# An antibody Fv against bacterial acylphosphatase

Target sequence: MVIRRRVVISGLVQGVAFRWYTRSKARELGLLGWVRNLANGRVEATFEGEEQNVYKMIEWCRRGPSHSRVEDLKIYEESPTGEFSDFEIRHTGGTLW

Starting design: VH: QVQLVQSGAEVKKPGSSVKVSCKASGGDSSIDDFSWVRQAPGQGLEWMGWIRSLVDKSNYAQKFQGRVIITADESSNTAYMELNSLKSEDTAVYYCAKGQLYVSIRIDYLYLNLFDIWGQGTMVTVSS VL: DIVLTQTPLSLPVSLGDQASISCRSSQSVVSSSGYSSLHWYLQKPGQSPKLLIYKVSNRYSGVPDRFSGSGSGTDFTLKISRVEAEDLGVYFCSQTTQSPRTTFGAGTKLELK

Structure prediction before any mutation:
Amino acid sequence: MVIRRRVVISGLVQGVAFRWYTRSKARELGLLGWVRNLANGRVEATFEGEEQNVYKMIEWCRRGPSHSRVEDLKIYEESPTGEFSDFEIRHTGGTLW
Amino acid sequence: QVQLVQSGAEVKKPGSSVKVSCKASGGDSSIDDFSWVRQAPGQGLEWMGWIRSLVDKSNYAQKFQGRVIITADESSNTAYMELNSLKSEDTAVYYCAKGQLYVSIRIDYLYLNLFDIWGQGTMVTVSS
Amino acid sequence: DIVLTQTPLSLPVSLGDQASISCRSSQSVVSSSGYSSLHWYLQKPGQSPKLLIYKVSNRYSGVPDRFSGSGSGTDFTLKISRVEAEDLGVYFCSQTTQSPRTTFGAGTKLELK
Repeated sequence: MVIRRRVVISGLVQGVAFRWYTRSKARELGLLGWVRNLANGRVEATFEGEEQNVYKMIEWCRRGPSHSRVEDLKIYEESPTGEFSDFEIRHTGGTLW
Repeated sequence: QVQLVQSGAEVKKPGSSVKVSCKASGGDSSIDDFSWVRQAPGQGLEWMGWIRSLVDKSNYAQKFQGRVIITADESSNTAYMELNSLKSEDTAVYYCAKGQLYVSIRIDYLYLNLFDIWGQGTMVTVSS
Repeated sequence: DIVLTQTPLSLPVSLGDQASISCRSSQSVVSSSGYSSLHWYLQKPGQSPKLLIYKVSNRYSGVPDRFSGSGSGTDFTLKISRVEAEDLGVYFCSQTTQSPRTTFGAGTKLELK
């Protein structure tokens, strides 16, 4: 069953390669969507794919990469749309990298 | 317990705009989805739109697209609803509402977009 | 948009009666996570609406057990086993299948005969 989840991650989650590891893990799990930094210091991501792999991805996000500290993770349900062809890092509101 | 306190009643002329505020206080305010729902006198509830303040993203009901602007200030835990080009049929009580209900769905705890917390309502009267 | 049709629009009762309110959706309200995204609110006269039942049958905190919700597919029912004066007001069903978008039924006014 294909599901879609939106997550907002708080804590020491920027400047620790969180987005890069998220993309790497999401691609490993065959998930589509995106991850981005927010101006308020949080990370936001969308995961769309096979239900069990979305759950594995969210559990990975609770731990985060080695130098991160995930203090809170909020999970929102969304309807899958099939709009994604890859898992990408997106920019913070018009910021290019 | 989270409380929502809205700005006071307003009387407006047709063609003007109104901006209603909604301040959240108390409780766990780390997730701040705010919705705006209006109710014309003697009528039902009408969802206008929503903002996820943590990510500054809004979504509007089609009926209000182009006339409504919903914003939030995370530092003050305050959401705003601005309705432009007011008409007499915009006379209504305007509610802000939010959810704090987490439910267990399989292995996730999810915020549902439910309205378990409502502001007191703001009467906006549009008359010529 | 998913349209919710409530019946009846007005439900006159005597205190102590059973009451039953129907909500029919124009299409499935089953979320991508497999639950029915159908909820009920009560608005007492002069008050803001209050959440009563969520996900078809789950009573919100503090809601008496005389309120029960049931249904599946597109047909849902709110029942009150023994109406009390504090239950009078307007009942709205609501759906959140395409979150964050929300729609409401037109309401059912529960009032004394």

All structures here are predictions, and every binding outcome is computed from them rather than measured.

## The heavy-chain loops and their neighbours

Following V to L at position H:55 and Y to L at H:111, how does the binder compare with the starting design? It is predicted to bind worse. (H: and L: mark the binder's heavy and light chains, each numbered sequentially; unprefixed residues are the target's.) H:V55 rests against L38 and E44, while H:Y111 hydrogen-bonds to K74, lies against K74 and Y76, and pairs backbones with I75. Leucine lacks tyrosine's ring and hydroxyl, but the mutant has no reliable pose to show which mutation matters.

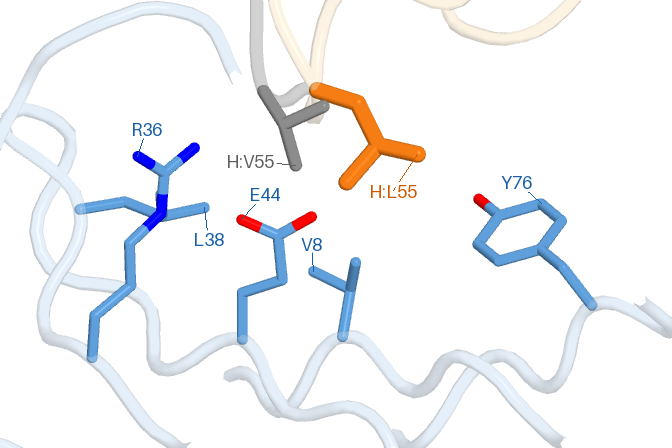
V to L at H:55 near V8, R36, L38, E44 and Y76, with old side chains gray, new ones orange and the target blue. Throughout, dashed lines are the polar contacts of just the one model drawn; the text goes by what most predictions agree on, which may be fewer bonds.

Do L to E at H:54 and Y to F at H:109 weaken or strengthen the grip? They are predicted to weaken it, and the pose becomes uncertain. H:L54 nestles against V8, R42 and K74, whereas H:Y109 only grazes I75. Glutamate might seem suited to two basic neighbours, but their long aliphatic stems may prefer leucine.

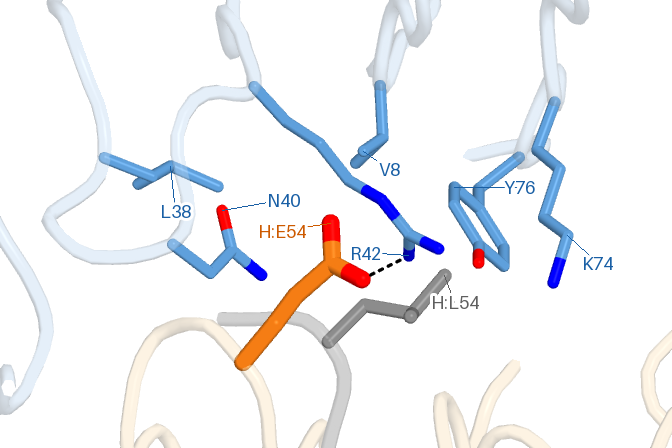
L to E at H:54 near V8, N40, R42 and K74.

Does the mutant with L to R at H:54, V to R at H:55 and S to T at L:33 outperform the starting design? No, it is predicted to underperform, with no dependable pose. Two hydrophobic contacts become positive charges near R42 and K74, a plausible cost. Threonine may also disturb the hydrogen bonds from L:S33 to R5 and E77.

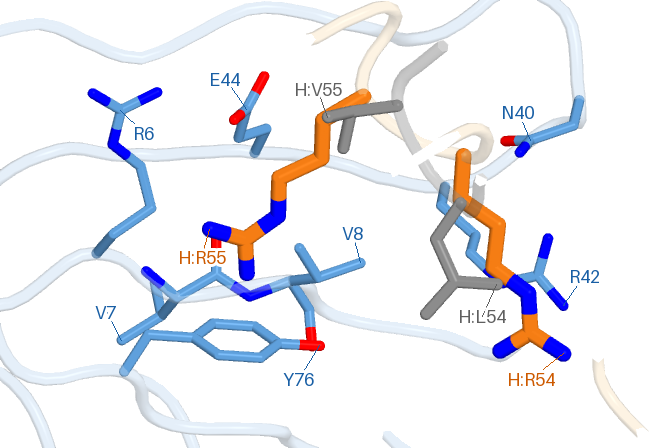
Arginines at H:54 and H:55, overlaid on the earlier pose near R6, V8, R42 and E44.

Are D to L at H:28, Y to W at H:111 and S to N at L:99 good or bad for binding? Bad, the model says, and it cannot place the mutant with confidence. Only H:Y111 has steady target contacts beforehand, so suspicion falls on the bulkier tryptophan, though nothing isolates it.

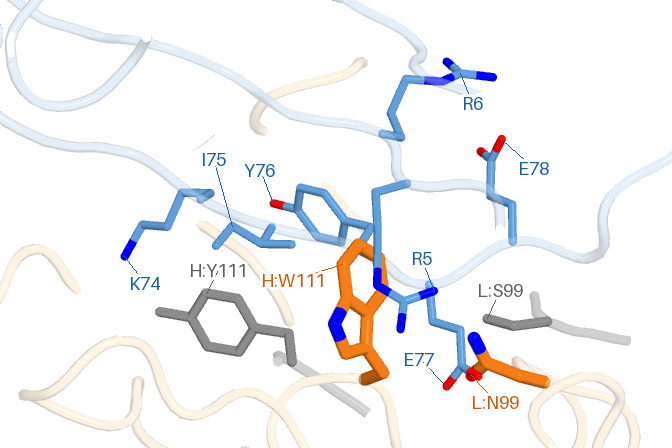
Y to W at H:111 and S to N at L:99 near K74, I75, Y76 and E77.

## Around Y76 and E77

Would R to N at H:52 with S to I at L:32 bind better or worse? Worse, by prediction, with the pose unresolved. H:R52 leans on Y76, which the shorter asparagine may not reach. Isoleucine lacks the hydroxyl available to L:S32, which hydrogen-bonds to E77 and the E78 backbone.

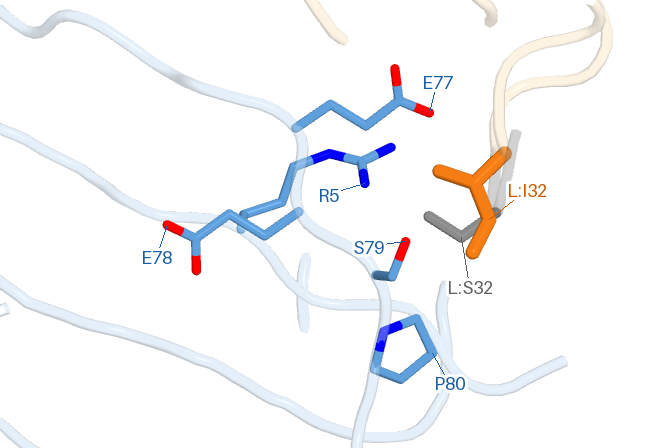
S to I at L:32 near R5, E77, E78 and S79.

Does the mutant with Y to I at H:109 and S to I at L:31 retain, exceed or fall short of the starting design's binding? It is predicted to retain it. Either residue at H:109 just brushes I75. The hydrogen bond from L:31 to E77 goes, as do those from L:S32 to E77 and L:S33 to R5, so this network seems to have some slack.

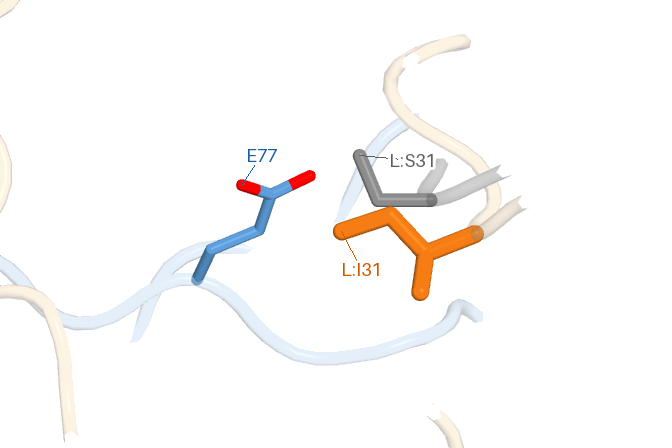
S to I at L:31 beside E77.

After V to L at L:30, how does binding compare? It is predicted to be comparable. Neither side chain makes steady contact with the target, so the extra carbon has little to offer.

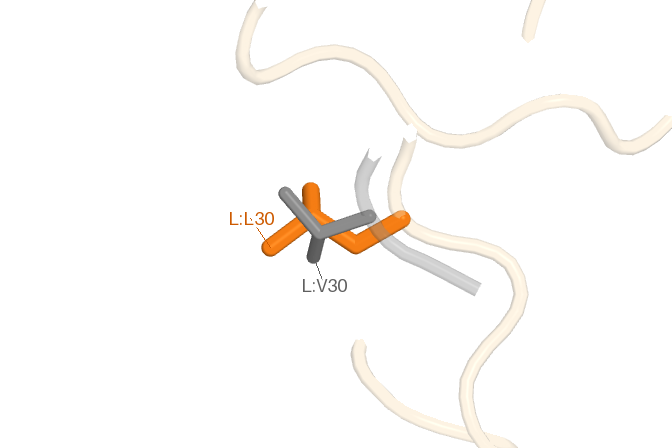
V to L at L:30, with no target residue near enough to draw.

Do Y to D at H:102 and S to V at L:33 loosen or tighten the grip? They are expected to loosen it, and no trustworthy pose emerges. Aspartate may be too short to replace tyrosine's hydrogen bond to K74, and valine has no hydroxyl for R5 or E77. The starting design remains the best design so far.

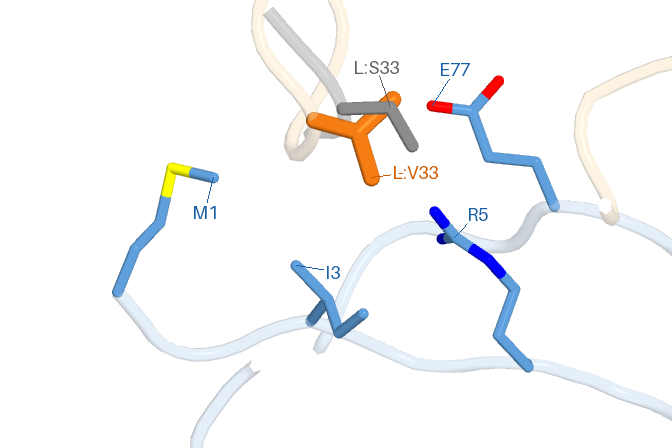
S to V at L:33, overlaid on the earlier pose near M1, I3, R5 and E77.

## CDR-H2 and the third loops

Does K to E at H:57 with R to P at H:106 outperform it? Yes, in the prediction, and both mutations carry forward. H:K57 has no steady partner, whereas glutamate forms a salt bridge with R36, despite lying near the acidic E44. Proline gives up arginine's salt bridge to E51 and hydrogen bond to Y55. The pose shifts: H:D108 leaves R5, while H:I105 meets Y55 and H:I107 meets I58. The gain could come from the charge reversal, the reshaped loop or both.

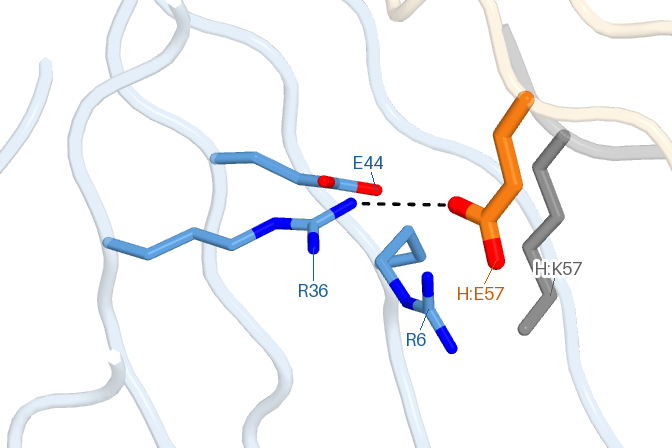
K to E at H:57 near R6, R36 and E44.

Are L to T at H:112 and S to K at L:99 good or bad? Very bad for predicted binding, leaving no credible pose. H:L112 lies against E77, and the smaller threonine may lose that packing. L:S99 has no steady contact, but lysine adds bulk and charge near the interface.

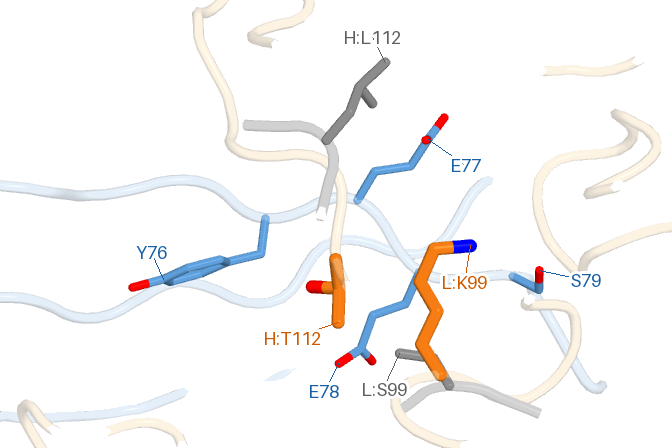
L to T at H:112 and S to K at L:99, overlaid on the earlier pose near Y76, E77, E78 and S79.

Would D to V at H:108 bind better or worse than the best design so far? Better, by prediction, and this lone mutation is kept. Aspartate by now forms a salt bridge with R62 and touches I75; valine packs against R62, L73 and I75. Next door, H:I107 gains backbone pairing with L73, although H:E57 loses R36. A nonpolar side chain that favors extended backbone apparently suits this strand edge better than a charge does.

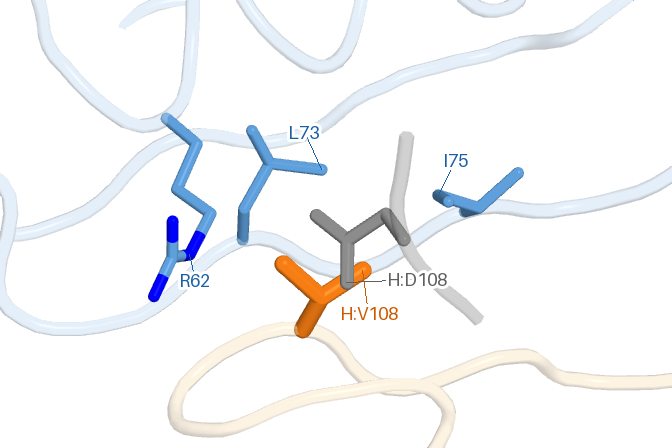
D to V at H:108 near R62, L73 and I75, with the old binder overlaid on the new pose.

With T to R at L:96 and T to Q at L:97, is binding retained, exceeded or reduced? The mutant is predicted to exceed the best design so far, and replaces it. Arginine only skims S79, but glutamine keeps a backbone hydrogen bond to S79 and adds packing there. Elsewhere, H:Y111 gains backbone pairing with E77, and H:D56 bonds to the T95 backbone. Better seating along the strand may explain the gain.

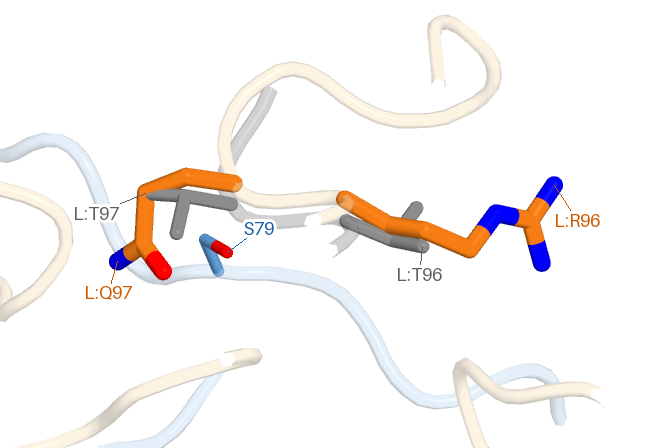
T to R at L:96 and T to Q at L:97 beside S79.

## Along the strand edge and its flanks

Following R to P at H:52 and I to L at H:105, how does the binder fare? It is predicted to bind far worse. Arginine's packing on Y76 and salt bridge to E78 vanish, and proline instead meets the target's terminal L96 and W97. H:105 leaves R62 and scarcely reaches E59, while H:L54 loses N40 and K74. The new contacts seem a poor trade for these anchors.

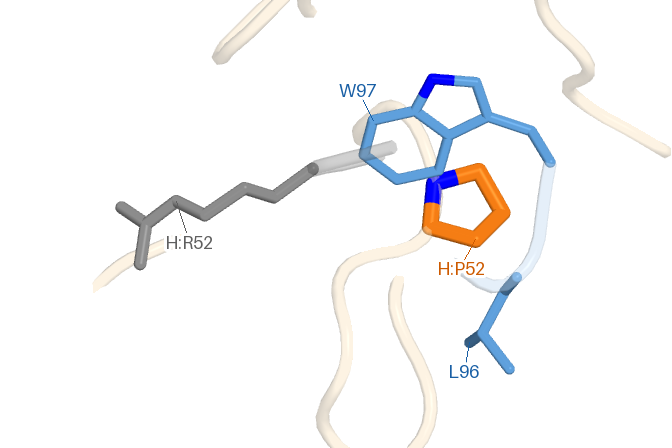
R to P at H:52 near the target's L96 and W97, with the old binder overlaid on the new pose.

Do D to Q at H:32 and S to R at L:31 weaken or strengthen the grip? They weaken it greatly in the model. H:32 swaps a hydrogen bond to Y76 for packing on K74. L:31 leaves P80 and bonds to the E77 backbone, while H:Y111 loses its pairing there and L:S33 loses V2. Arginine may be competing for the strand edge.

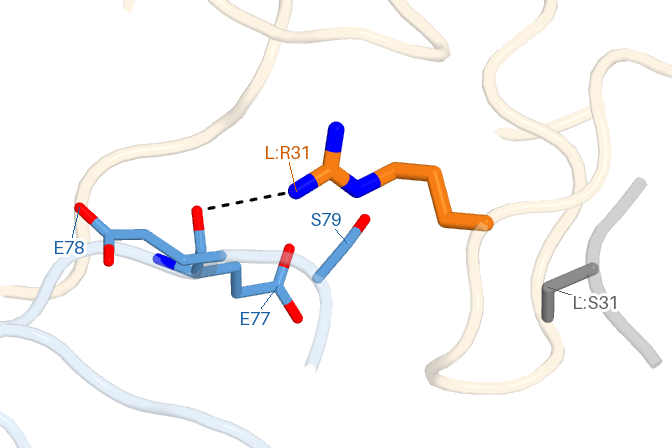
S to R at L:31 near E77, E78 and S79, with the old binder overlaid on the new pose.

Does I to V at H:107 with S to R at L:33 outperform the best design so far? No, it is predicted to underperform badly. Valine keeps the backbone pairing with L73 but loses packing on R62, V70 and E71. Arginine gains a salt bridge to E50 but loses serine's hydrogen bond to the V2 backbone.

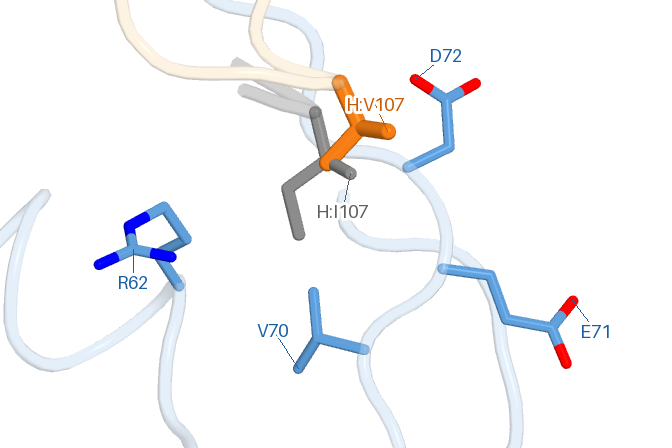
I to V at H:107 near R62, V70, E71 and D72.

Are D to E at H:56, I to G at H:107 and S to T at L:36 good or bad? Good for predicted binding, and all three are kept. The longer glutamate preserves the hydrogen bonds to T95 and adds packing on G94 and T95, while L:36 still has no steady contact. Glycine sheds the same packing that valine did and still pairs with L73. That packing therefore looks dispensable, making arginine at L:33 the likelier cause of the previous loss.

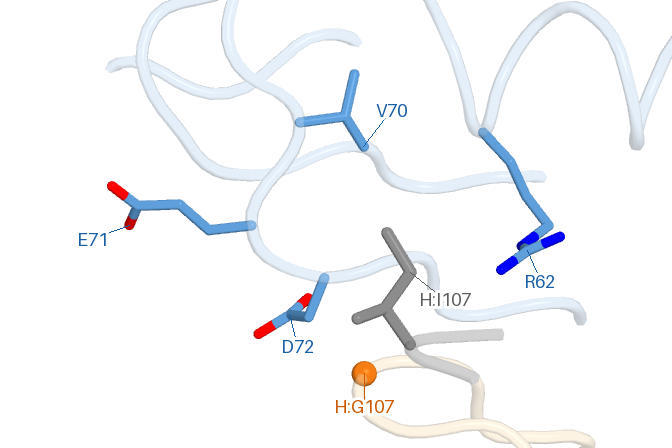
I to G at H:107 near R62, V70, E71 and D72.

## The whole interface

This last mutant is the best design overall, predicted to bind far better than the start and with a confident pose. It carries H:E56, H:E57, H:P106, H:G107, H:V108, L:T36, L:R96 and L:Q97.

Final design: VH: QVQLVQSGAEVKKPGSSVKVSCKASGGDSSIDDFSWVRQAPGQGLEWMGWIRSLVEESNYAQKFQGRVIITADESSNTAYMELNSLKSEDTAVYYCAKGQLYVSIPGVYLYLNLFDIWGQGTMVTVSS VL: DIVLTQTPLSLPVSLGDQASISCRSSQSVVSSSGYTSLHWYLQKPGQSPKLLIYKVSNRYSGVPDRFSGSGSGTDFTLKISRVEAEDLGVYFCSQRQQSPRTTFGAGTKLELK

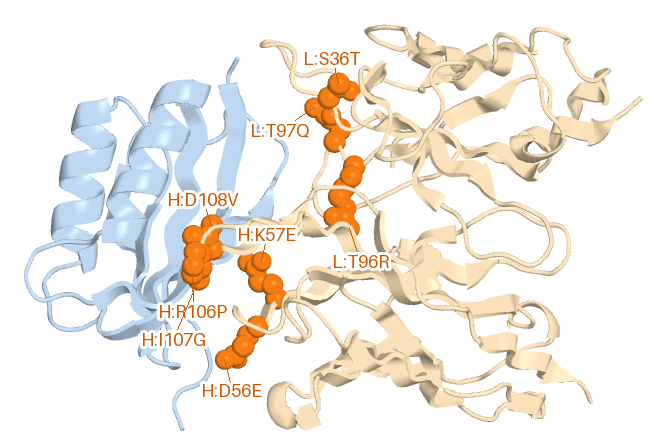
The final complex, with the target pale blue, the binder pale orange and the changed side chains as orange spheres.

What does this target want? The predictions favor a CDR-H3 that pairs its backbone with L73, I75 and E77 through H:107, H:109 and H:111. They favor valine over aspartate at H:108, against R62, and tyrosine at H:111, against K74 and Y76.

In CDR-H2 they favor arginine at H:52 for Y76 and E78, hydrophobic residues at H:54 and H:55, and glutamates at H:56 and H:57, which reach T95 and R6 respectively. The light chain appears best served by a small serine at L:33, beside V2, and by CDR-L3 hydrogen bonds to S79.

They discourage charge at H:54, replacing H:R52 or H:Y111, and long basic side chains at L:31, L:33 or L:99, though each of these was tried only alongside other mutations. Above all, they favor keeping the backbone pairing and close packing, even at the cost of a salt bridge.